Stepwise Mutation of a Minibinder against UPF0102 Protein NE0719

The target is UPF0102 protein NE0719 from Pseudomonadota, and the binder is a helical minibinder of 92 residues. Every structure and every outcome described here was computed; none was measured.

Target sequence: MSSAGNKGSDAEQCAAAFLQQQKLTLLEKNYRCRFGEIDLIMREDDTVVFVEVRMRSSDRFGGAAASITAAKQSRLIRTARHYLAGHEGDFPCRFDAVLISGNRENEIEWIRNAFDES
Starting binder sequence: PEKFDLNDENEADEVAQNLLDFYETIVVYGAPEYIPKLAEFAKYLDPAQITDETILLLIEKHGERKGVPDEDLTEEKQQKFVKIVQKLLAAQ

The predicted pose of the binder on its target:
Amino acid sequence: MSSAGNKGSDAEQCAAAFLQQQKLTLLEKNYRCRFGEIDLIMREDDTVVFVEVRMRSSDRFGGAAASITAAKQSRLIRTARHYLAGHEGDFPCRFDAVLISGNRENEIEWIRNAFDES
Amino acid sequence: PEKFDLNDENEADEVAQNLLDFYETIVVYGAPEYIPKLAEFAKYLDPAQITDETILLLIEKHGERKGVPDEDLTEEKQQKFVKIVQKLLAAQ
């Protein structure tokens, strides 16, 4: 049986392709450690960009305000620090979000600096 | 309102993402002021599909995938969230 597993979602692949068209470089997908998981880790120039990918089905629920979890932000920050500690260098970083409407990728909203560390 | 269909894999994933976000915020972080936003989201949930077992399954599976620590995914916390969601669904 079955398919080898659809490990990354189609949304994550769509977001990665979109960001690569914007000239970011994909460093890693679905990085996991004991603190959490990060959907995409990209690089823009010298900046490491940690990306949360969200599906948004049209108008039913959502919008940028749907990003509401202080606990999730704390986990993402800890996970990102774990990644950076395992990869040499002291790189500036930021946290972005990519919102994808529908399964055909035609409406992508890229939110730079989706949340602050401070 | 058009409700999410959990037989659609993308819509089920969107529901799971939102339920986990609300779970962490309301139950793990302890911010009940977000319950009204969960109530708004619940308007798009079909009560026939969103059983206690389904909520538990979505939170456990998606929480494990997203690396939520075991101490934040205890049965006690999950049941607390299930009760909140079912109360909101019943109030529709």

In the starting model, the binder's helix 1 supplied most of the contacts. Its Glu11 formed a salt bridge with the target's Arg60, its Asp21 formed salt bridges with the target's Arg54 and Lys72, and its Glu14 and Gln17 met the target strand around Met55. Phe41 and Tyr44 on helix 2 covered the target's Phe61, an exposed aromatic residue. On helix 3, Lys66 faced an acidic patch of the target: Glu37, Asp39 and Glu52. The target site is therefore mostly basic, with one greasy spot and one acidic corner. Each step below mutated the running best, which was replaced only when a variant was predicted to bind better.

1. The first step combined Y34L, K37Y and K66S. On helix 2, Tyr34 had no lasting contact with the target and Lys37 only grazed the target's Phe61. On helix 3, Lys66 formed salt bridges with the target's Glu37, Asp39 and Glu52. Predicted binding was reduced, and the starting design remained the running best. The variant was not placed reliably, so its new contacts cannot be read. A likely factor is that serine, short and uncharged, could not replace lysine opposite three acids.

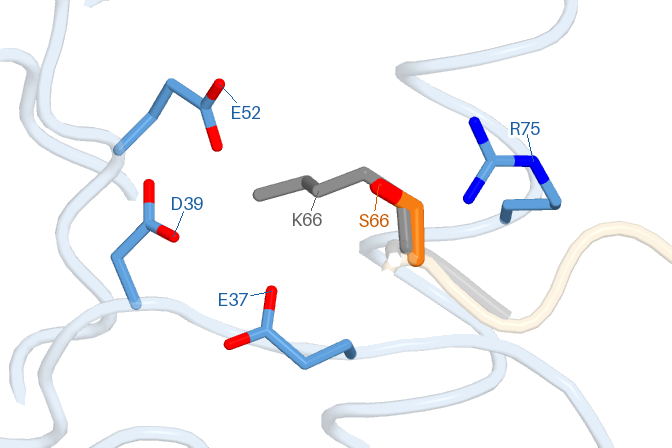
Close-up of K66S laid onto the earlier pose, with the old side chain gray, the new one orange and the target's Glu37, Asp39, Glu52 and Arg75 blue. In every panel, a dashed line is a polar contact in that particular model; the text counts only contacts that most of the models share.

2. Next came E14L, D21Y and K66H. Glu14 hydrogen-bonded to the target's Ser57 and packed against Met55 and Arg56; Asp21 held its salt bridges to the target's Arg54 and Lys72; Lys66 was as before. The trio was expected to reduce affinity, so the running best did not change. Again the model gave no dependable placement. The mutations removed an acid facing basic residues and a lysine facing acids, which probably cost favorable charge pairing.

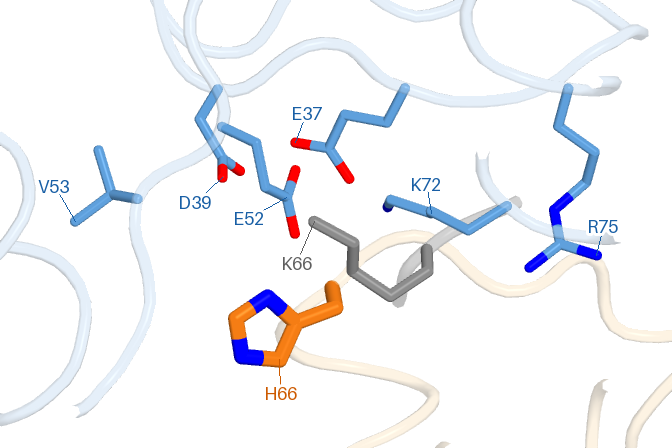
Close-up of K66H with the target's Glu37, Asp39, Glu52, Val53, Lys72 and Arg75.

3. This step returned to helix 2 with Y34S and K37V, at the two positions that had touched the target little or not at all. Predicted binding was improved, and the double mutant became the running best. The binder shifted in its pose. Val37 now packed on the target's Phe61 and Thr69, while Ser34 made only slight contact with Thr69 and Ala71. Elsewhere, the binder's Glu2 gained a salt bridge with the target's Arg60. A small, uncharged side chain at position 37 may have suited the surface around Phe61 better than lysine.

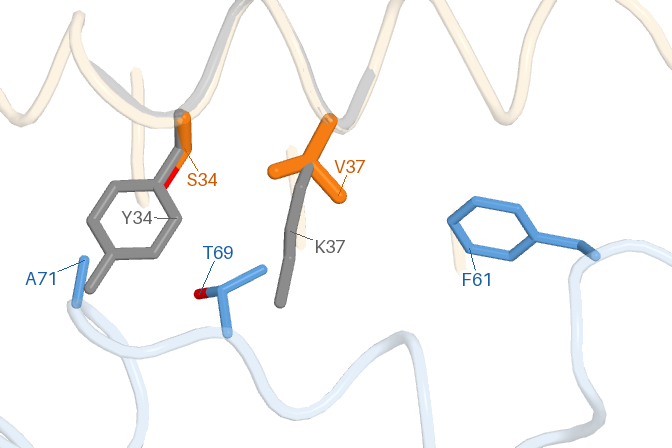
Close-up of K37V and Y34S, with the old binder laid onto the new pose, near the target's Phe61, Thr69 and Ala71.

4. N10Y, Q17E and R65S were then tried together. Asn10 hydrogen-bonded to the backbone of the target's Gly102, Gln17 packed on Arg54 and Met55 and hydrogen-bonded to the backbone of Met55, and Arg65 packed on Asn6. The set was predicted to be harmful and was not carried forward. Tyr10 packed on the target's Lys7, Gly102 and Asn103, Glu17 kept its hydrogen bond but lost its packing on Met55, and Ser65 made only faint contact. These changes do not clearly explain the result.

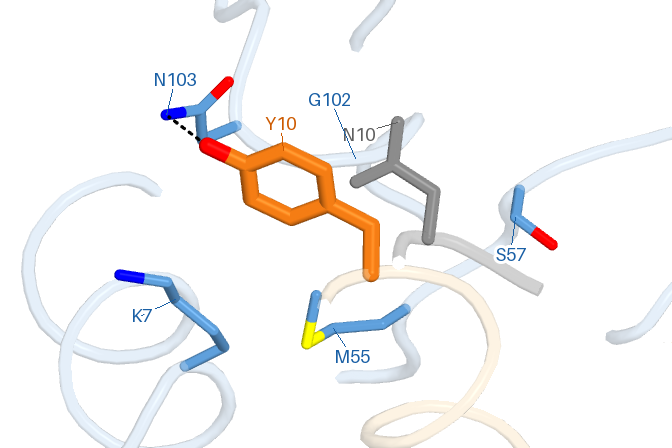
Close-up of N10Y with the target's Lys7, Met55, Ser57, Gly102 and Asn103.

5. The next set was E11Q, E24A and F41L. Glu11 formed a salt bridge with the target's Arg60, Glu24 lay loosely beside Arg32 and Arg75, and Phe41 packed on Phe61. Affinity was expected to fall, and the running best stood. Gln11 still hydrogen-bonded to the target's Arg60 and packed on Ser57, and Leu41 still covered Phe61. The neutral glutamine, however, could not form the salt bridge, a plausible part of the loss.

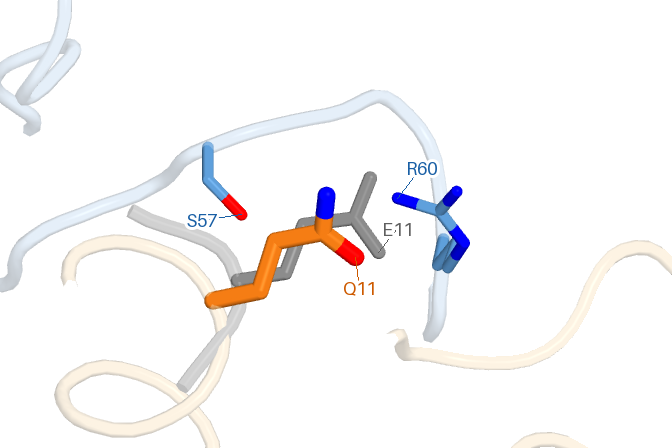
Close-up of E11Q with the target's Ser57 and Arg60.

6. F4L, T25Q and Y44R followed. Phe4 packed on the target's Arg60, Thr25 hydrogen-bonded to Arg75, and Tyr44 packed on Arg60 and Phe61. This combination was predicted to be harmful, leaving the running best in place. Gln25 turned to the target's Thr69, Leu4 lost steady contact, and Arg44 merely brushed Ser57. The salt bridges from the binder's Glu2 and Glu11 to Arg60 also disappeared. Placing an arginine near the target's own arginine probably introduced repulsion where an aromatic ring had packed.

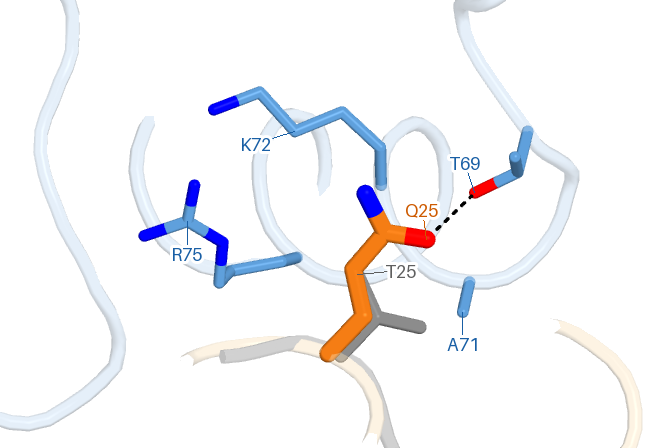
Close-up of T25Q with the target's Thr69, Ala71, Lys72 and Arg75.

7. Two helix 1 mutations came next, E14M and F22Y. Glu14 hydrogen-bonded to Ser57 of the target, and Phe22 packed on Phe61. Predicted binding was essentially unchanged, so the running best was kept. Met14 packed on the target's Met55 and Ser57, while Tyr22 only skimmed Thr69. The new nonpolar packing at position 14 may have offset the lost hydrogen bonds.

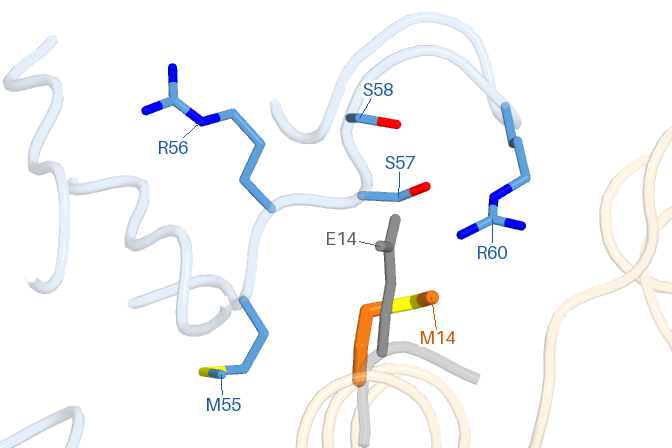
Close-up of E14M with the target's Met55, Arg56, Ser57, Ser58 and Arg60.

8. E9T, Q17L and G67Q were introduced together. Glu9 formed a salt bridge with the target's Lys7, Gln17 packed on Arg54 and Met55 and hydrogen-bonded to the backbone of Met55, and the backbone of Gly67 hydrogen-bonded to Arg32. The model predicted weaker binding, and the set was dropped. Gln67 preserved the backbone contact, but Thr9 lost steady contact and Leu17 kept only its packing on Met55. Leucine's side chain cannot hydrogen-bond, which may have contributed.

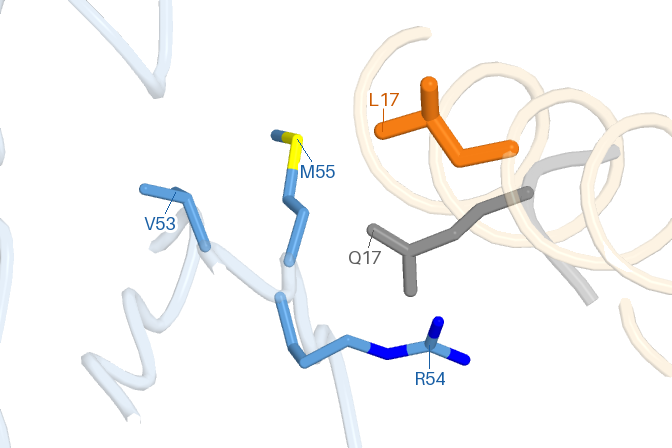
Close-up of Q17L with the target's Val53, Arg54 and Met55.

9. This step joined N18D, T25D and V37T. Asn18 hydrogen-bonded to the target's Arg54 and Ser67, Thr25 to Arg75, and Val37 packed on Phe61 and Thr69. The triple mutant was expected to enhance affinity and became the running best. Asp18 formed a salt bridge with the target's Arg54; Asp25 formed one with Arg75, hydrogen-bonded to Thr69 and packed on Ala71. Thr37 touched its neighbors more lightly. The two added negative charges facing arginines are the likeliest source of the gain.

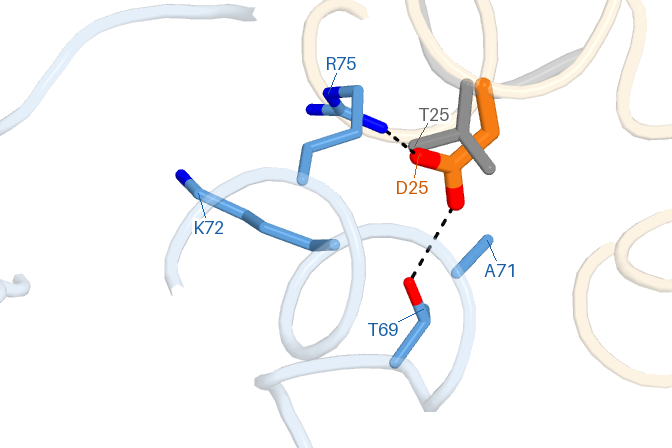
Close-up of T25D with the target's Thr69, Ala71, Lys72 and Arg75.

10. E9D, D21A and Y29H were tested next. Glu9 had no steady contact in this model. Asp21 paired with the target's Arg54 and Lys72, though it also lay near the like-charged Glu52, and Tyr29 packed on Phe35 and Arg75. Predicted binding was sharply reduced, and the running best was retained. Ala21 touched nothing steadily, and His29 kept Arg75 but lost Phe35. The loss of Asp21's charge beside two basic residues probably mattered.

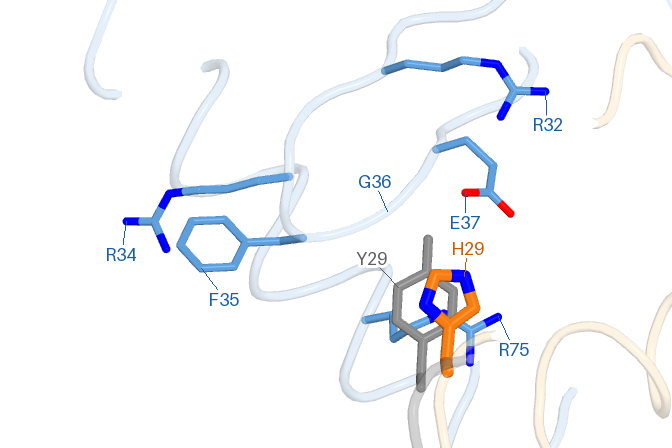
Close-up of Y29H with the target's Arg32, Arg34, Phe35, Gly36, Glu37 and Arg75.

11. Two acids were then neutralized by D13N and E24Q. Asp13 packed on the target's Met55, and Glu24 sat loosely near Arg32 and Arg75. The pair was predicted to be harmless, with no real change in binding, and was not adopted. Asn13 and Gln24 made only light contacts. Neither acid had held a steady salt bridge in this model, so there may have been little charge pairing to lose.

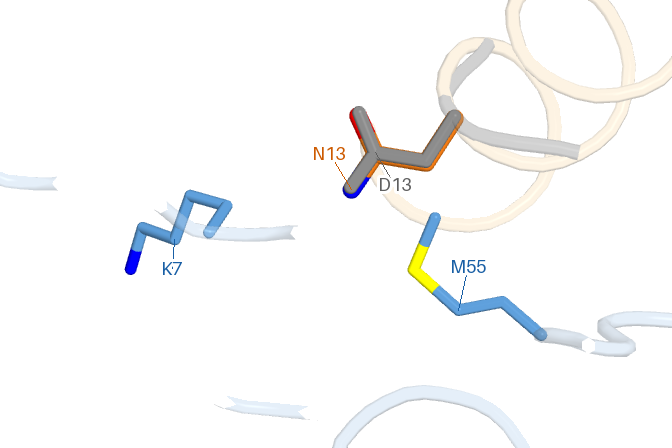
Close-up of D13N with the target's Lys7 and Met55.

12. E14K, E24T and D25A came together. Glu14 hydrogen-bonded to the target's Ser57 and packed on Arg56, Glu24 was loosely placed, and Asp25 formed its salt bridge with Arg75. A large drop in affinity was expected, and the running best was left as it was. The binder's pose shifted; Lys14 and Ala25 made only weak contacts, and Thr24 made none that lasted. Removing negative charge from a face that meets arginines is a probable cause.

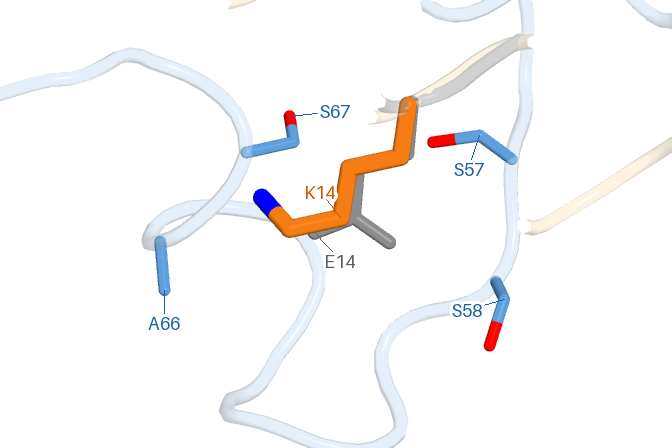
Close-up of E14K, with the old binder laid onto the new pose, near the target's Ser57, Ser58, Ala66 and Ser67.

13. F4Q, N10Y and Y44V were the next mutations. Phe4 packed on the target's Arg60, Asn10 hydrogen-bonded to the backbone of Gly102, and Tyr44 packed on Arg60 and Phe61. The combination was predicted to be severely harmful, so it was discarded. The pose moved, Gln4 lost steady contact and Val44 barely reached Arg60, although Tyr10 packed on the target's Met55 and Gly102. Losing two aromatic rings near Arg60 likely weakened the packing there.

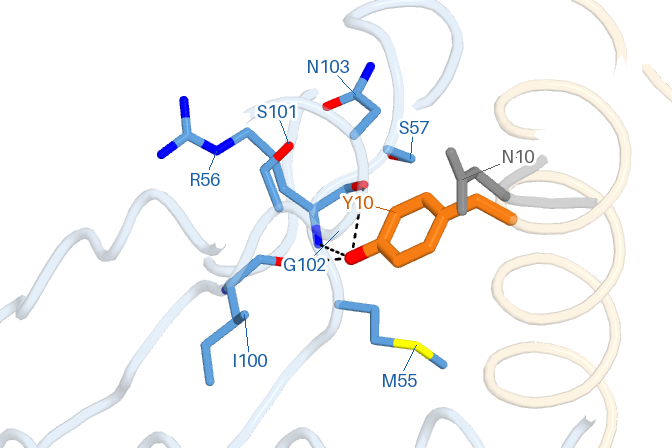
Close-up of N10Y with the target's Met55, Arg56, Ser57, Ile100, Ser101, Gly102 and Asn103.

14. E11D was combined with E60R and L88Q. Glu11 packed on the target's Ser57 and formed a salt bridge with Arg60; Glu60 and Leu88 had no steady target contact. Predicted binding was improved, and this variant became the running best. Asp11 kept the salt bridge and hydrogen-bonded to Ser57. Arg60 and Gln88 of the binder still made no steady contact with the target. The new hydrogen bond may have helped, but the contacts cannot show what the other two mutations contributed.

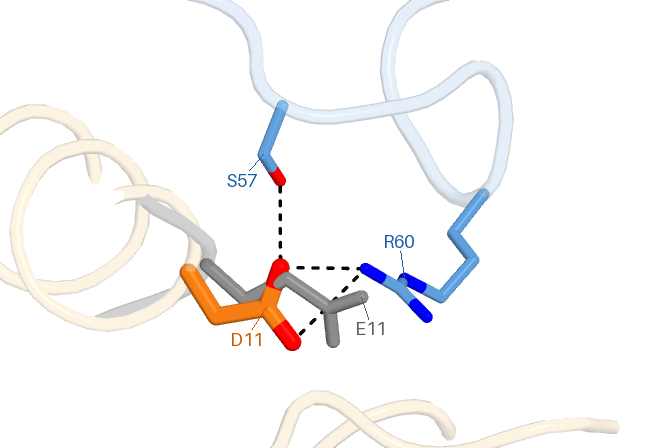
Close-up of E11D with the target's Ser57 and Arg60.

15. E2D, D21R and F22Y followed. Glu2 formed a salt bridge with the target's Arg60, Asp21 paired with Arg54 and Lys72, and Phe22 packed on Phe61. Affinity was expected to be greatly reduced, and the running best held. Asp2 kept its salt bridge, and Tyr22 only grazed Phe61. Arg21 found the target's Asp39 and Glu52 but also lay close to Arg54 and Lys72, where repulsion between like charges probably outweighed the new pairings.

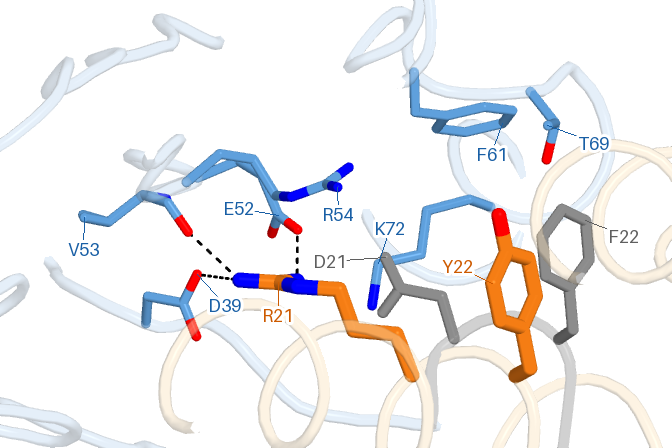
Close-up of D21R and F22Y with the target's Asp39, Glu52, Val53, Arg54, Phe61, Thr69 and Lys72.

16. D18Y, S34A and D72K were tried next. Asp18 formed a salt bridge with the target's Arg54, Ser34 made slight contact with Thr69 and Ala71, and Asp72, in a loop, had no steady contact. The set was predicted to be harmful and was not kept. Tyr18 packed on the target's Phe61 instead, Ala34 still touched Ala71 lightly, and Lys72 of the binder came near Arg32. One attraction was lost and one repulsion was added, which fits the result.

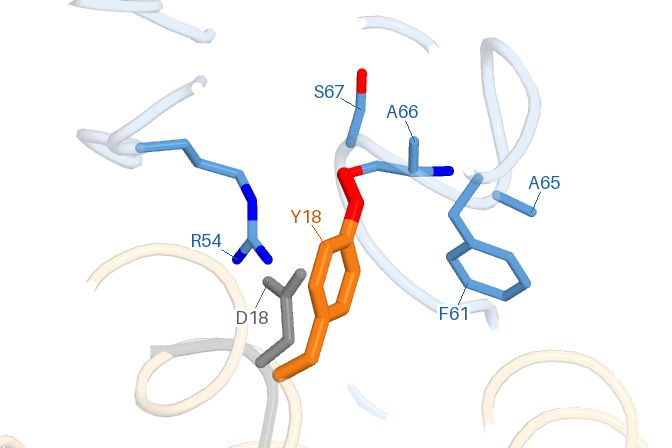
Close-up of D18Y with the target's Arg54, Phe61, Ala65, Ala66 and Ser67.

17. The last step brought in Y29G, S34M and P69A. Tyr29 packed on the target's Phe35 and Arg75, Ser34 made slight contact, and Pro69, in a loop, packed on Arg32. Predicted binding was strongly reduced, and the running best stayed in place. None of the three new residues kept a steady target contact, and the binder's Glu2 lost its salt bridge with Arg60. Glycine has no side chain with which to replace tyrosine's packing, a likely contributor.

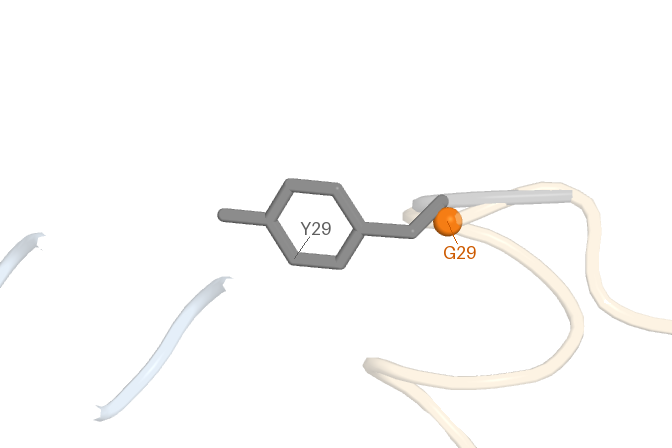
Close-up of Y29G, with the old binder laid onto the new pose and no target residue close enough to be drawn.

The overall best was therefore the variant from step 14, which carried Y34S, K37T, N18D, T25D, E11D, E60R and L88Q relative to the start. Its predicted binding was far better than that of the starting design.

Final binder sequence: PEKFDLNDENDADEVAQDLLDFYEDIVVYGAPESIPTLAEFAKYLDPAQITDETILLLIRKHGERKGVPDEDLTEEKQQKFVKIVQKQLAAQ

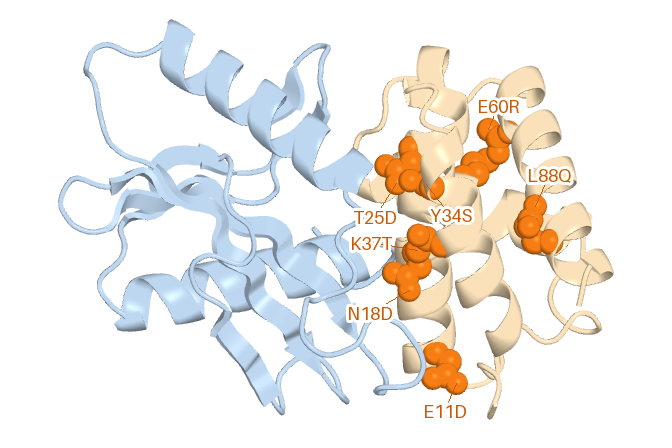
The whole final complex, with the target pale blue, the binder pale orange and the side chains that differ from the start shown as orange spheres.

What this target wants from a binder, as far as the predictions show, is a first helix rich in acids. They favor aspartate at positions 11, 18, 21 and 25, facing the target's Arg60, Arg54, Lys72 and Arg75. Position 14 accepted methionine in one pairing, but lysine appeared only in a much poorer set. Gln17, which both packs and hydrogen-bonds beside Met55, was best left alone. Aromatic residues are favored at positions 4 and 44, near Arg60 and Phe61, and at position 29, near Phe35 and Arg75; the case for Phe22 is weaker, since tyrosine was tolerated once. Lys66 is the exception to the acidic rule, because it answers the target's acidic corner. Small residues are favored at positions 34 and 37. The main things to avoid are positive charge facing the target's arginines and the loss of aromatic packing. Because every step changed at least two residues, these lessons describe patterns across combinations, not the proven effect of any single mutation.